Biochemist: An isoleucine beside a proline in a surface loop marks this site on our target, a heme NO-binding domain-containing protein. The binder is a helical minibinder of 85 residues.

Target: MHGIIFKSLKDFVVRDHGHETWDAVRRAADLDGRVYLPIDTYDDGELIRLAEAVGDETGTPTPDLLEAFGRVAAGQLLDTYGNVVADDWTTLDVVANAEAGIHTVLRAHNPDLDPPELVCRREQGEEAGTREEGEASEEDEMSEGRVRVVYRSPRRLCFVAKGIVRGVADHYGEEVQVTEPTCMHEGADHCELVVTR

Starting binder: SIPNTQVILDLYKMQLEELLDKVKGNKDNPKVIKNVKKTLEKKEKVTDMFYEEYLKSLGNKKLSELYKKAYKENKKIIKKIKKLL

Computed backbone of the complex, before any changes:
């Protein structure tokens, strides 16, 4: 898990509940000595422990908490790595490419960096081809396709991923549809998110 | 690309500056100091890799100077952190 995600959780809690609540959350999770640096990676279990402690302190269900802070984290990810995104990118472009691009640059400078657990595929060409019955439309982007995010996570981090996608859309002022056709929480062997304009 | 490399090298430097500030603010907290020591070992390895990247990139003067500068700057901050530990 990127250190930015931990920093985003801190900022989320401090904004809504104050610094004393964050200090209590860290102590309850037995992580009060940890230093989270923005581009380093840390155990996903530490994030879940912190999120559960926030949930206990605030009464917020963990899935809702994870999606809400994922939405905040997207802004901080874009602020930190915005220079690796092309100027004319949209939400679908970012979702399709940014994780692989960021990870490639980080691995050049940190060989201990874990490989990405996410695989993103753009399905734009096929979707655009199947919707050409009115192709002289200013709404061509309605038929331009989708991005499918495929991942396997034993820690059910799909709520964070959903929040991040929604937060990227917020950043660009775009409306997107996020559907979850496959979910490990419902007995599947992997998770899939489908992002469409 | 050289702009993307510069951004990443600046982020690694910023992380060392944050680590230095954490030491200064937490000198009497043994949990924090223990975590800083462990983190610093990782940062020293990354900083040494910048010297290796400098040597590998000598055919590209702009790129090699970026790595050389990053190596020198990060080593200075690491020395400051070690003095406080």
């Amino acid at each position: 898990m990127h250190g930015i995600i931990f920093k985003s959780l801190k900022d989320f809690v401090v904004r809504d509940h104050g610094h004393e609540t964050w200090d209590a959350v860290r102590r309850a999770a037995d992580l009060d000595g940890r230093v989270y640096l923005p581009i380093d990676t840390y155990d996903d279990g530490e994030l879940i422990r912190l999120a559960e402690a926030v949930g206990d302190e605030t009464g917020t269900p963990t899935p809702d908490l994870l999606e809400a802070f994922g939405r905040v984290a997207a802004g901080q990810l874009l602020d930190t790595y915005g220079n690796v995104v092309a100027d004319d990118w949209t939400t679908l472009d970012v979702v399709a490419n940014a994780e692989a691009g960021i990870h490639t640059v980080l691995r050049a400078h940190n060989p201990d960096l874990d490989p990405p657990e996410l695989v993103c595929r753009r399905e734009q060409g096929e979707e655009a081809g199947t919707r050409e019955e009115g192709e002289a439309s200013e709404e061509d982007e309605m038929s331009e396709g989708r991005v499918r995010v495929v991942y396997r996570s034993p820690r059910r981090l799909c709520f964070v991923a959903k929040g991040i996608v929604r937060g990227v859309a917020d950043h660009y002022g775009e409306e997107v549809q996020v559907t979850e056709p496959t979910c490990m929480h419902e007995g599947a062997d992997h998770c899939e998110l489908v992002v469409t304009r | 690309s050289i702009p993307n490399t510069q951004v990443i090298l600046d982020l690694y430097k910023m992380q060392l500056e944050e680590l230095l500030d954490k030491v200064k603010g937490n000198k009497d907290n043994p949990k924090v100091i223990k975590n800083v020591k462990k983190t610093l070992e990782k940062k020293e390895k990354v900083t040494d890799m910048f010297y290796e990247e400098y040597l590998k990139s000598l055919g590209n003067k702009k790129l090699s100077e970026l790595y050389k500068k990053a190596y020198k700057e990060n080593k200075k901050i690491i020395k400051k952190i070690k003095k406080l530990l």

Structural biologist: All structures and outcomes here are computed, not measured, and real binding may differ. Each variant is compared with the template, the best design so far.

Biochemist: Is the N35V variant predicted to bind more strongly than the starting template?

Structural biologist: No, far more weakly. Binder Asn35, in helix 2, lies against target Arg34 and Val35 and hydrogen-bonds to the Val35 backbone. With valine, no reliable binding mode emerges, suggesting that this loop's exposed backbone prefers a polar partner.

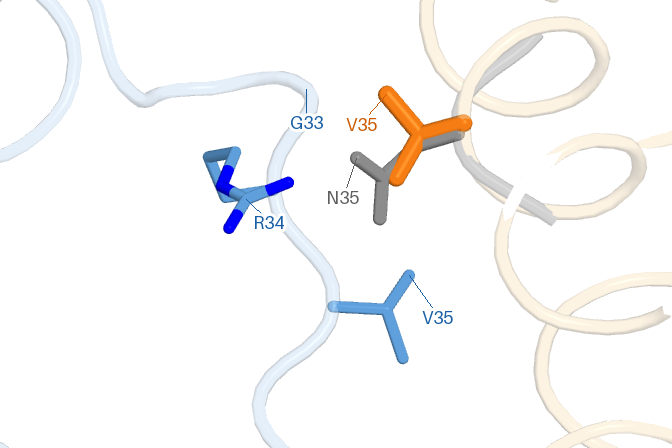
N35V overlaid on the template's pose near target Arg34 and Val35, with the old side chain gray, the new one orange and target residues blue. These views use one predicted model apiece and draw its polar contacts as dashes; only those that persist from model to model count as bonds in the text.

Biochemist: Do Y12R and T39S disrupt association with the target?

Structural biologist: Yes, severely, in the prediction. Binder Tyr12, in helix 1, rests on target Ile39 and His109, while Thr39 in helix 2 only grazes target Leu37. The variant cannot be placed with confidence. Trading an aromatic ring for a charge is the likelier cause, though neither mutation is isolated.

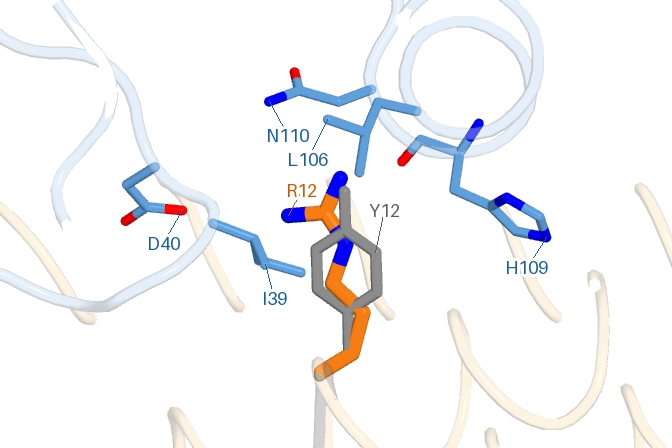
Y12R overlaid on the template's pose near target Ile39 and His109.

Biochemist: Should we consider L11I with Q15H a downgrade?

Structural biologist: Yes, a large predicted downgrade. In helix 1, Leu11 nestles among target Ile39, Thr80 and Tyr81, and Gln15 hydrogen-bonds to the Ile39 backbone. The variant's placement is uncertain. Isoleucine's branch near the backbone may fit poorly, or histidine may miss that bond.

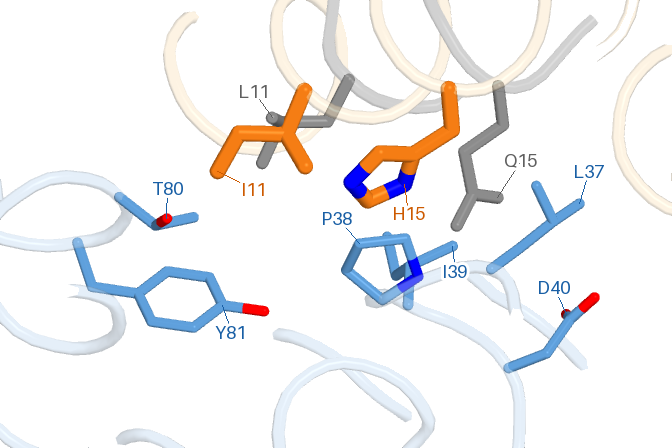
L11I and Q15H with target Pro38, Ile39, Thr80 and Tyr81.

Biochemist: Is the variant with L9V and L19S a stronger binder?

Structural biologist: No, it is predicted to be much weaker. These helix 1 leucines only brush target His109 and Val35, respectively, so contacts don't explain why a convincing complex disappears. Both replacements favor helices less, which might matter.

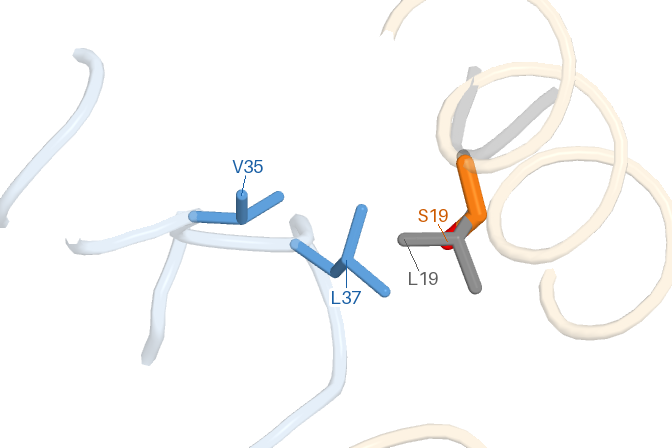
L19S overlaid on the template's pose near target Val35 and Leu37.

Biochemist: Do K31N and M49L disrupt association?

Structural biologist: Yes, modelled association suffers. In helix 2, Lys31 forms a salt bridge with target Asp32, and Met49 touches target Pro111. The variant has no dependable pose, and either mutation could be responsible.

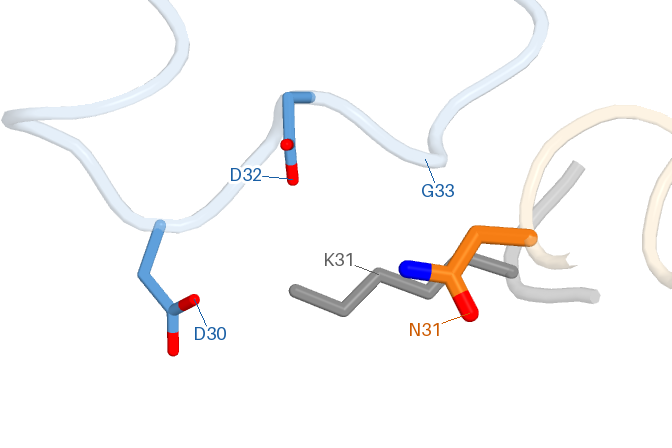
K31N with target Asp30, Asp32 and Gly33.

Biochemist: Would L9M with K43L count as a downgrade?

Structural biologist: No, essentially a lateral move in the prediction, so the template stays. Neither new side chain holds a steady contact, and the binder shifts. Lys43 in helix 2 gives up a salt bridge to target Asp40, which therefore seems dispensable.

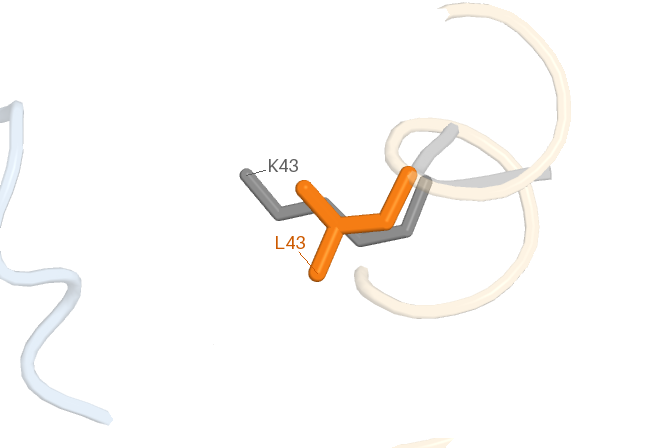
K43L, with the old binder overlaid on the new pose and no target residue near enough to draw.

Biochemist: Is the variant with D10K and Q15S stronger?

Structural biologist: Yes, predicted binding is far stronger, and this becomes the template. In helix 1, Asp10 has no steady partner, whereas Lys10 hydrogen-bonds to the backbone of target Asp79 and leans on Thr80. Binder Ser15 keeps the bond to target Ile39. The pose shifts, bringing binder Val7 onto target Tyr81 and Val105. A positive charge near Asp79 may help, as may the smaller serine, but I can't separate them.

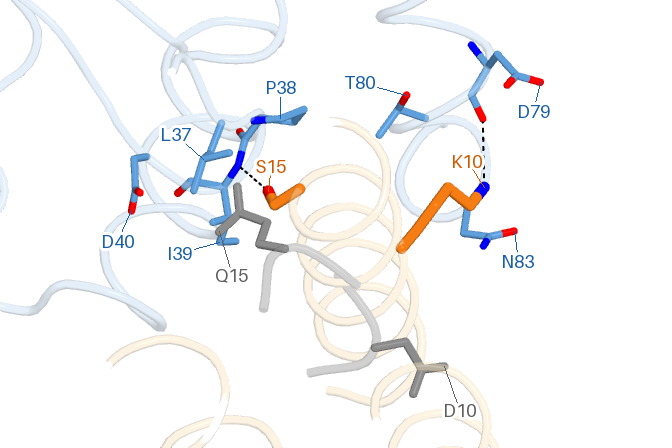
D10K and Q15S with target Leu37, Ile39, Asp79 and Thr80.

Biochemist: Do K10Q and L11I disrupt association?

Structural biologist: Yes, it is expected to be badly disrupted. The mutations alter binder Lys10, which holds target Asp79, and binder Leu11, now against target His2, Pro38, Ile39 and Thr80. No clear pose remains. L11I recurs in a large loss, which is suspicious, but again it has company.

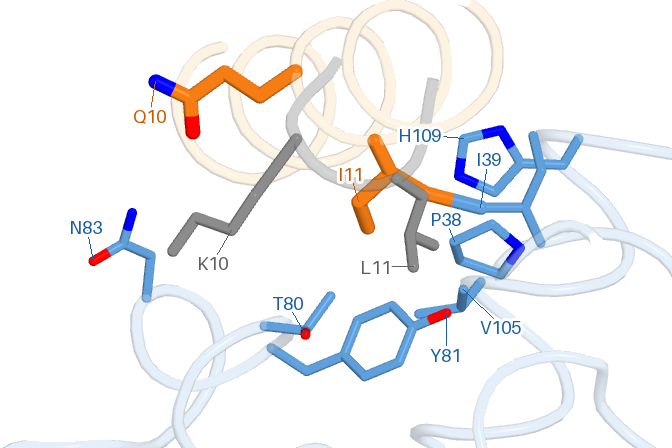
K10Q and L11I with target Pro38, Ile39 and Thr80.

Biochemist: Should N4M with K43H be considered a downgrade?

Structural biologist: No, a predicted upgrade, and both are carried forward. Early in helix 1, Asn4 touches only target Val105, while Met4 spans Val84, Thr104 and Val105. Binder His43 exchanges the bridge to target Asp40 for contact with Leu37, and binder Lys10 gains a salt bridge to target Asp79. Broader nonpolar contact from either mutation could explain the gain.

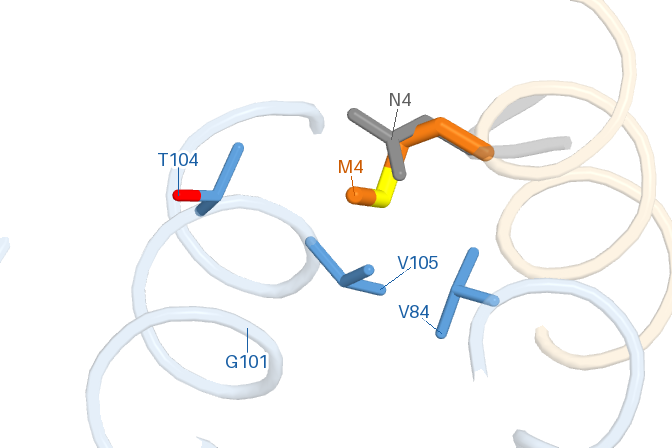
N4M with target Val84, Thr104 and Val105.

Biochemist: Is the variant with S15P and E18M stronger?

Structural biologist: No, far weaker by prediction, with no trustworthy pose. In the template's helix 1, Ser15 bonds to the target's Ile39 backbone, and Glu18 bridges to target Lys7 and Lys10. Proline probably distorts the helix, and methionine cannot pair with those charges.

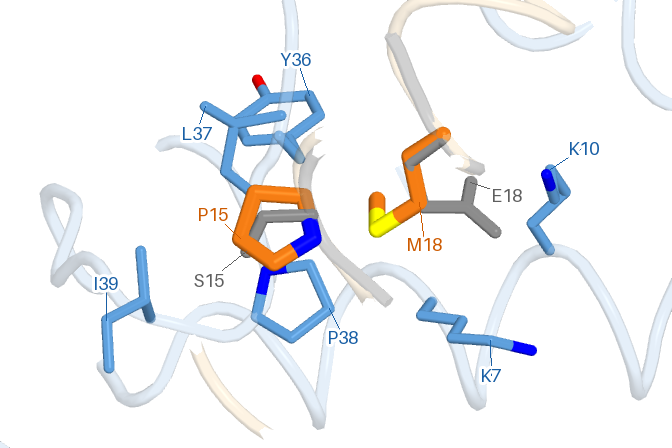
S15P and E18M overlaid on the template's pose near target Lys7, Lys10 and Ile39.

Biochemist: Does V32E disrupt association?

Structural biologist: No, computed association is about unchanged, and the template stays. Val32 in helix 2 skims target Asp32 and Gly33. Glutamate settles against Gly33 without forming a salt bridge, so this position looks peripheral.

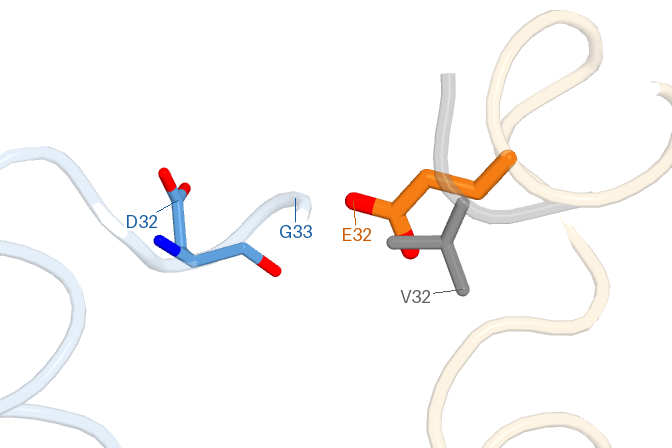
V32E with target Asp32 and Gly33.

Biochemist: Is E18D with K42E a downgrade?

Structural biologist: Yes, a predicted downgrade. Binder Glu18 pairs with target Lys7 and Lys10, but the shorter aspartate reaches only Lys7 and also leaves Pro38. In helix 2, Glu42 loses lysine's faint contact with target His109. The lost reach seems the likelier cause, though both may contribute.

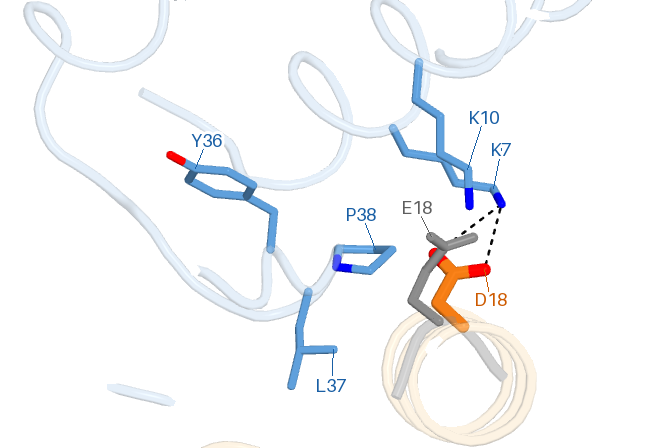
E18D with target Lys7, Lys10 and Pro38.

Biochemist: Does the variant with K10M and L11S bind more strongly?

Structural biologist: No, it is modelled as much weaker, and its position is unresolved. Methionine cannot make binder Lys10's salt bridge to target Asp79, and serine lacks the bulk that binder Leu11 sets against target Pro38, Ile39 and Thr80. Either loss might suffice.

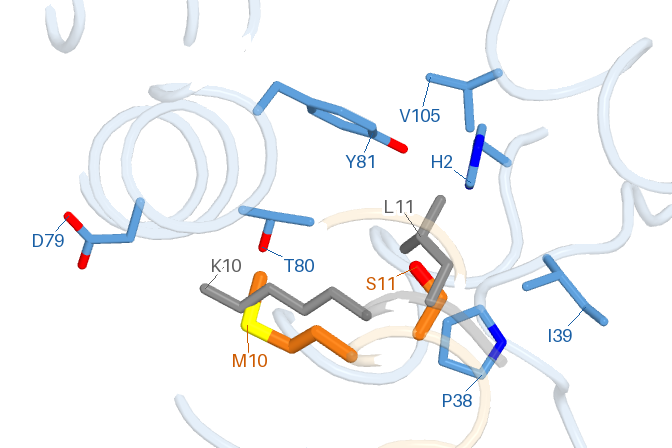
K10M and L11S with target Pro38, Ile39, Asp79 and Thr80.

Biochemist: Do Y12W and M14I disrupt association?

Structural biologist: Yes, predicted association weakens. Binder Trp12 still covers target Ile39 and His109 but lacks tyrosine's hydrogen bond to His109. Also in helix 1, Ile14 keeps target Lys7 and Pro38 but loses methionine's contact with target Ile4. The hydroxyl, the longer reach or both may matter.

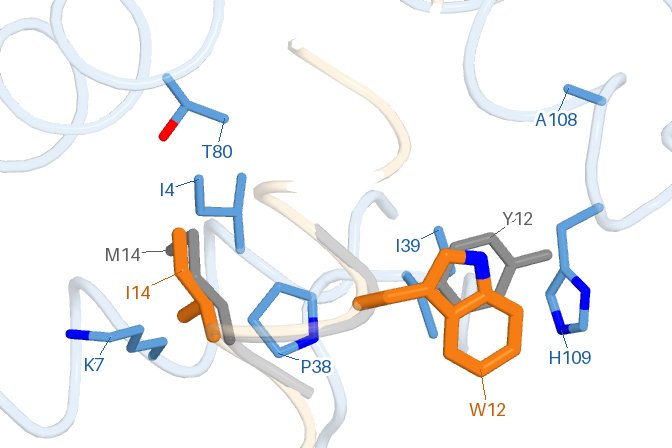
Y12W and M14I with target Ile4, Lys7, Ile39 and His109.

Biochemist: Should we regard K22E as a downgrade?

Structural biologist: No, an upgrade in the prediction, and it joins the template. Late in helix 1, Lys22 bonds to the backbone of target Asp32 and Arg34 but sits near the like charge of Arg26. Glu22 instead forms salt bridges with target Lys10 and Arg26. Nearby contacts rearrange, with binder Glu18 and Leu19 meeting target Leu37. As this mutation comes alone, turning repulsion into attraction is a good explanation.

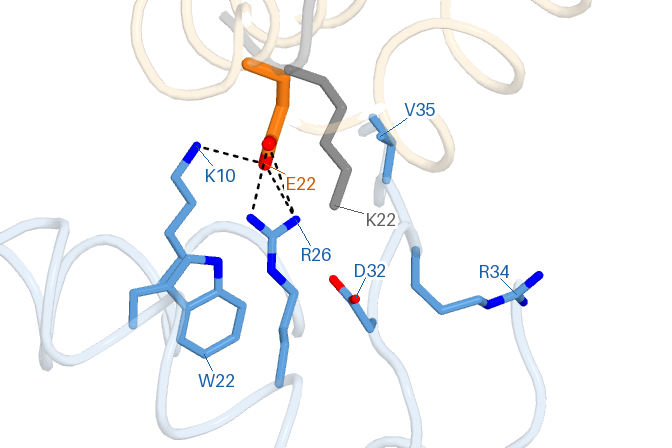
K22E with target Lys10, Arg26 and Val35.

Biochemist: Is the variant with P3T and N26F stronger?

Structural biologist: No, it is predicted to be equivalent, so neither is kept. In a binder loop, Phe26 lies against target His19, Trp22, Asp23 and Arg26, where asparagine hardly reaches. In helix 1, Thr3 loosens proline's contact with target Asn83. The effects may cancel, or both may be small.

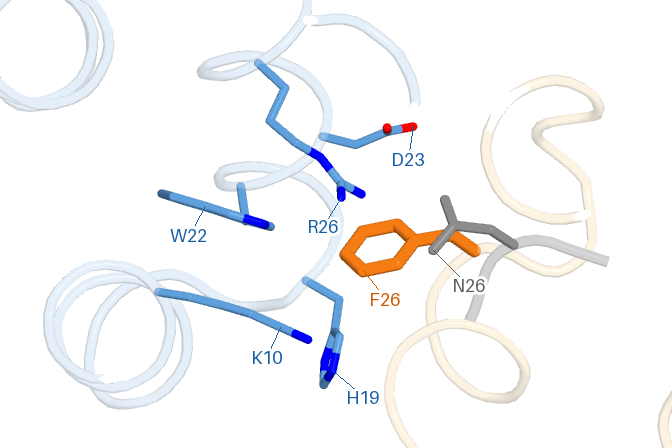
N26F with target His19, Trp22, Asp23 and Arg26.

Biochemist: Do E18Y and D21G disrupt association?

Structural biologist: Yes, it is expected to weaken. Binder Tyr18 touches target Lys7, Lys10, Val35 and Tyr36 but forfeits glutamate's salt bridges. Binder Gly21 drops aspartate's bridge to target Lys10 and may loosen helix 1. The added packing apparently cannot compensate.

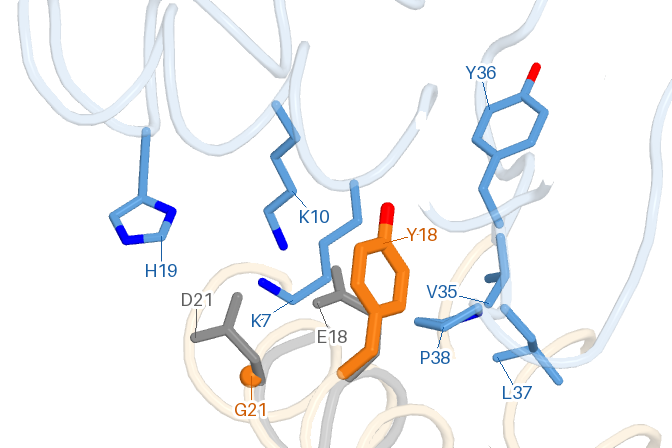
E18Y and D21G with target Lys7, Lys10, Val35 and Tyr36.

Biochemist: Which design ranks best overall?

Structural biologist: The one carrying N4M, D10K, Q15S, K22E and K43H. It is predicted to bind far better than the start, with a confidently modelled interface.

Final binder: SIPMTQVILKLYKMSLEELLDEVKGNKDNPKVIKNVKKTLEKHEKVTDMFYEEYLKSLGNKKLSELYKKAYKENKKIIKKIKKLL

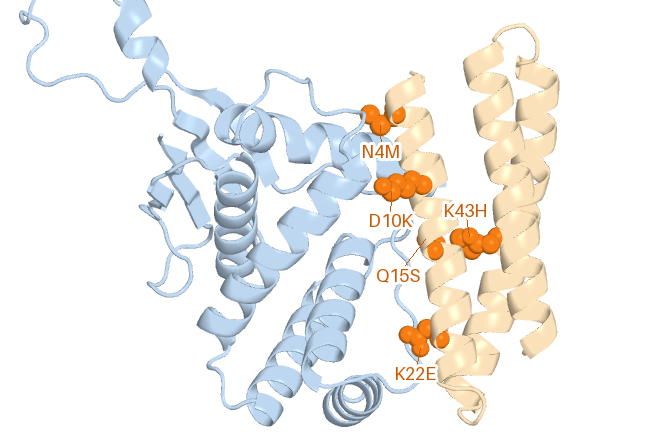
The final complex, with the target pale blue, the binder pale orange and side chains that differ from the start as orange spheres.

Biochemist: So what does this target want from a binder?

Structural biologist: The predictions favor an interface carried by helix 1, with a largely nonpolar center. Binder Leu11, Tyr12 and Met14 surround target Pro38 and Ile39, the tyrosine also bonding to His109, while a small polar Ser15 bonds to the Ile39 backbone. Binder Met4 and Val7 cover target Val105.

Around that center, they favor complementary charges: lysine at binder position 10 for target Asp79, and acids at 18, 21 and 22 for target Lys7, Lys10 and Arg26. In helix 2, they favor keeping Asn35 beside the target's loop backbone.

They disfavor smaller or beta-branched residues at binder position 11, proline or glycine within helix 1, a shorter or uncharged side chain at 18, and a positive charge at 22. Most of these preferences rest on paired mutations, so those at 22 and 35, each changed alone, are the best supported.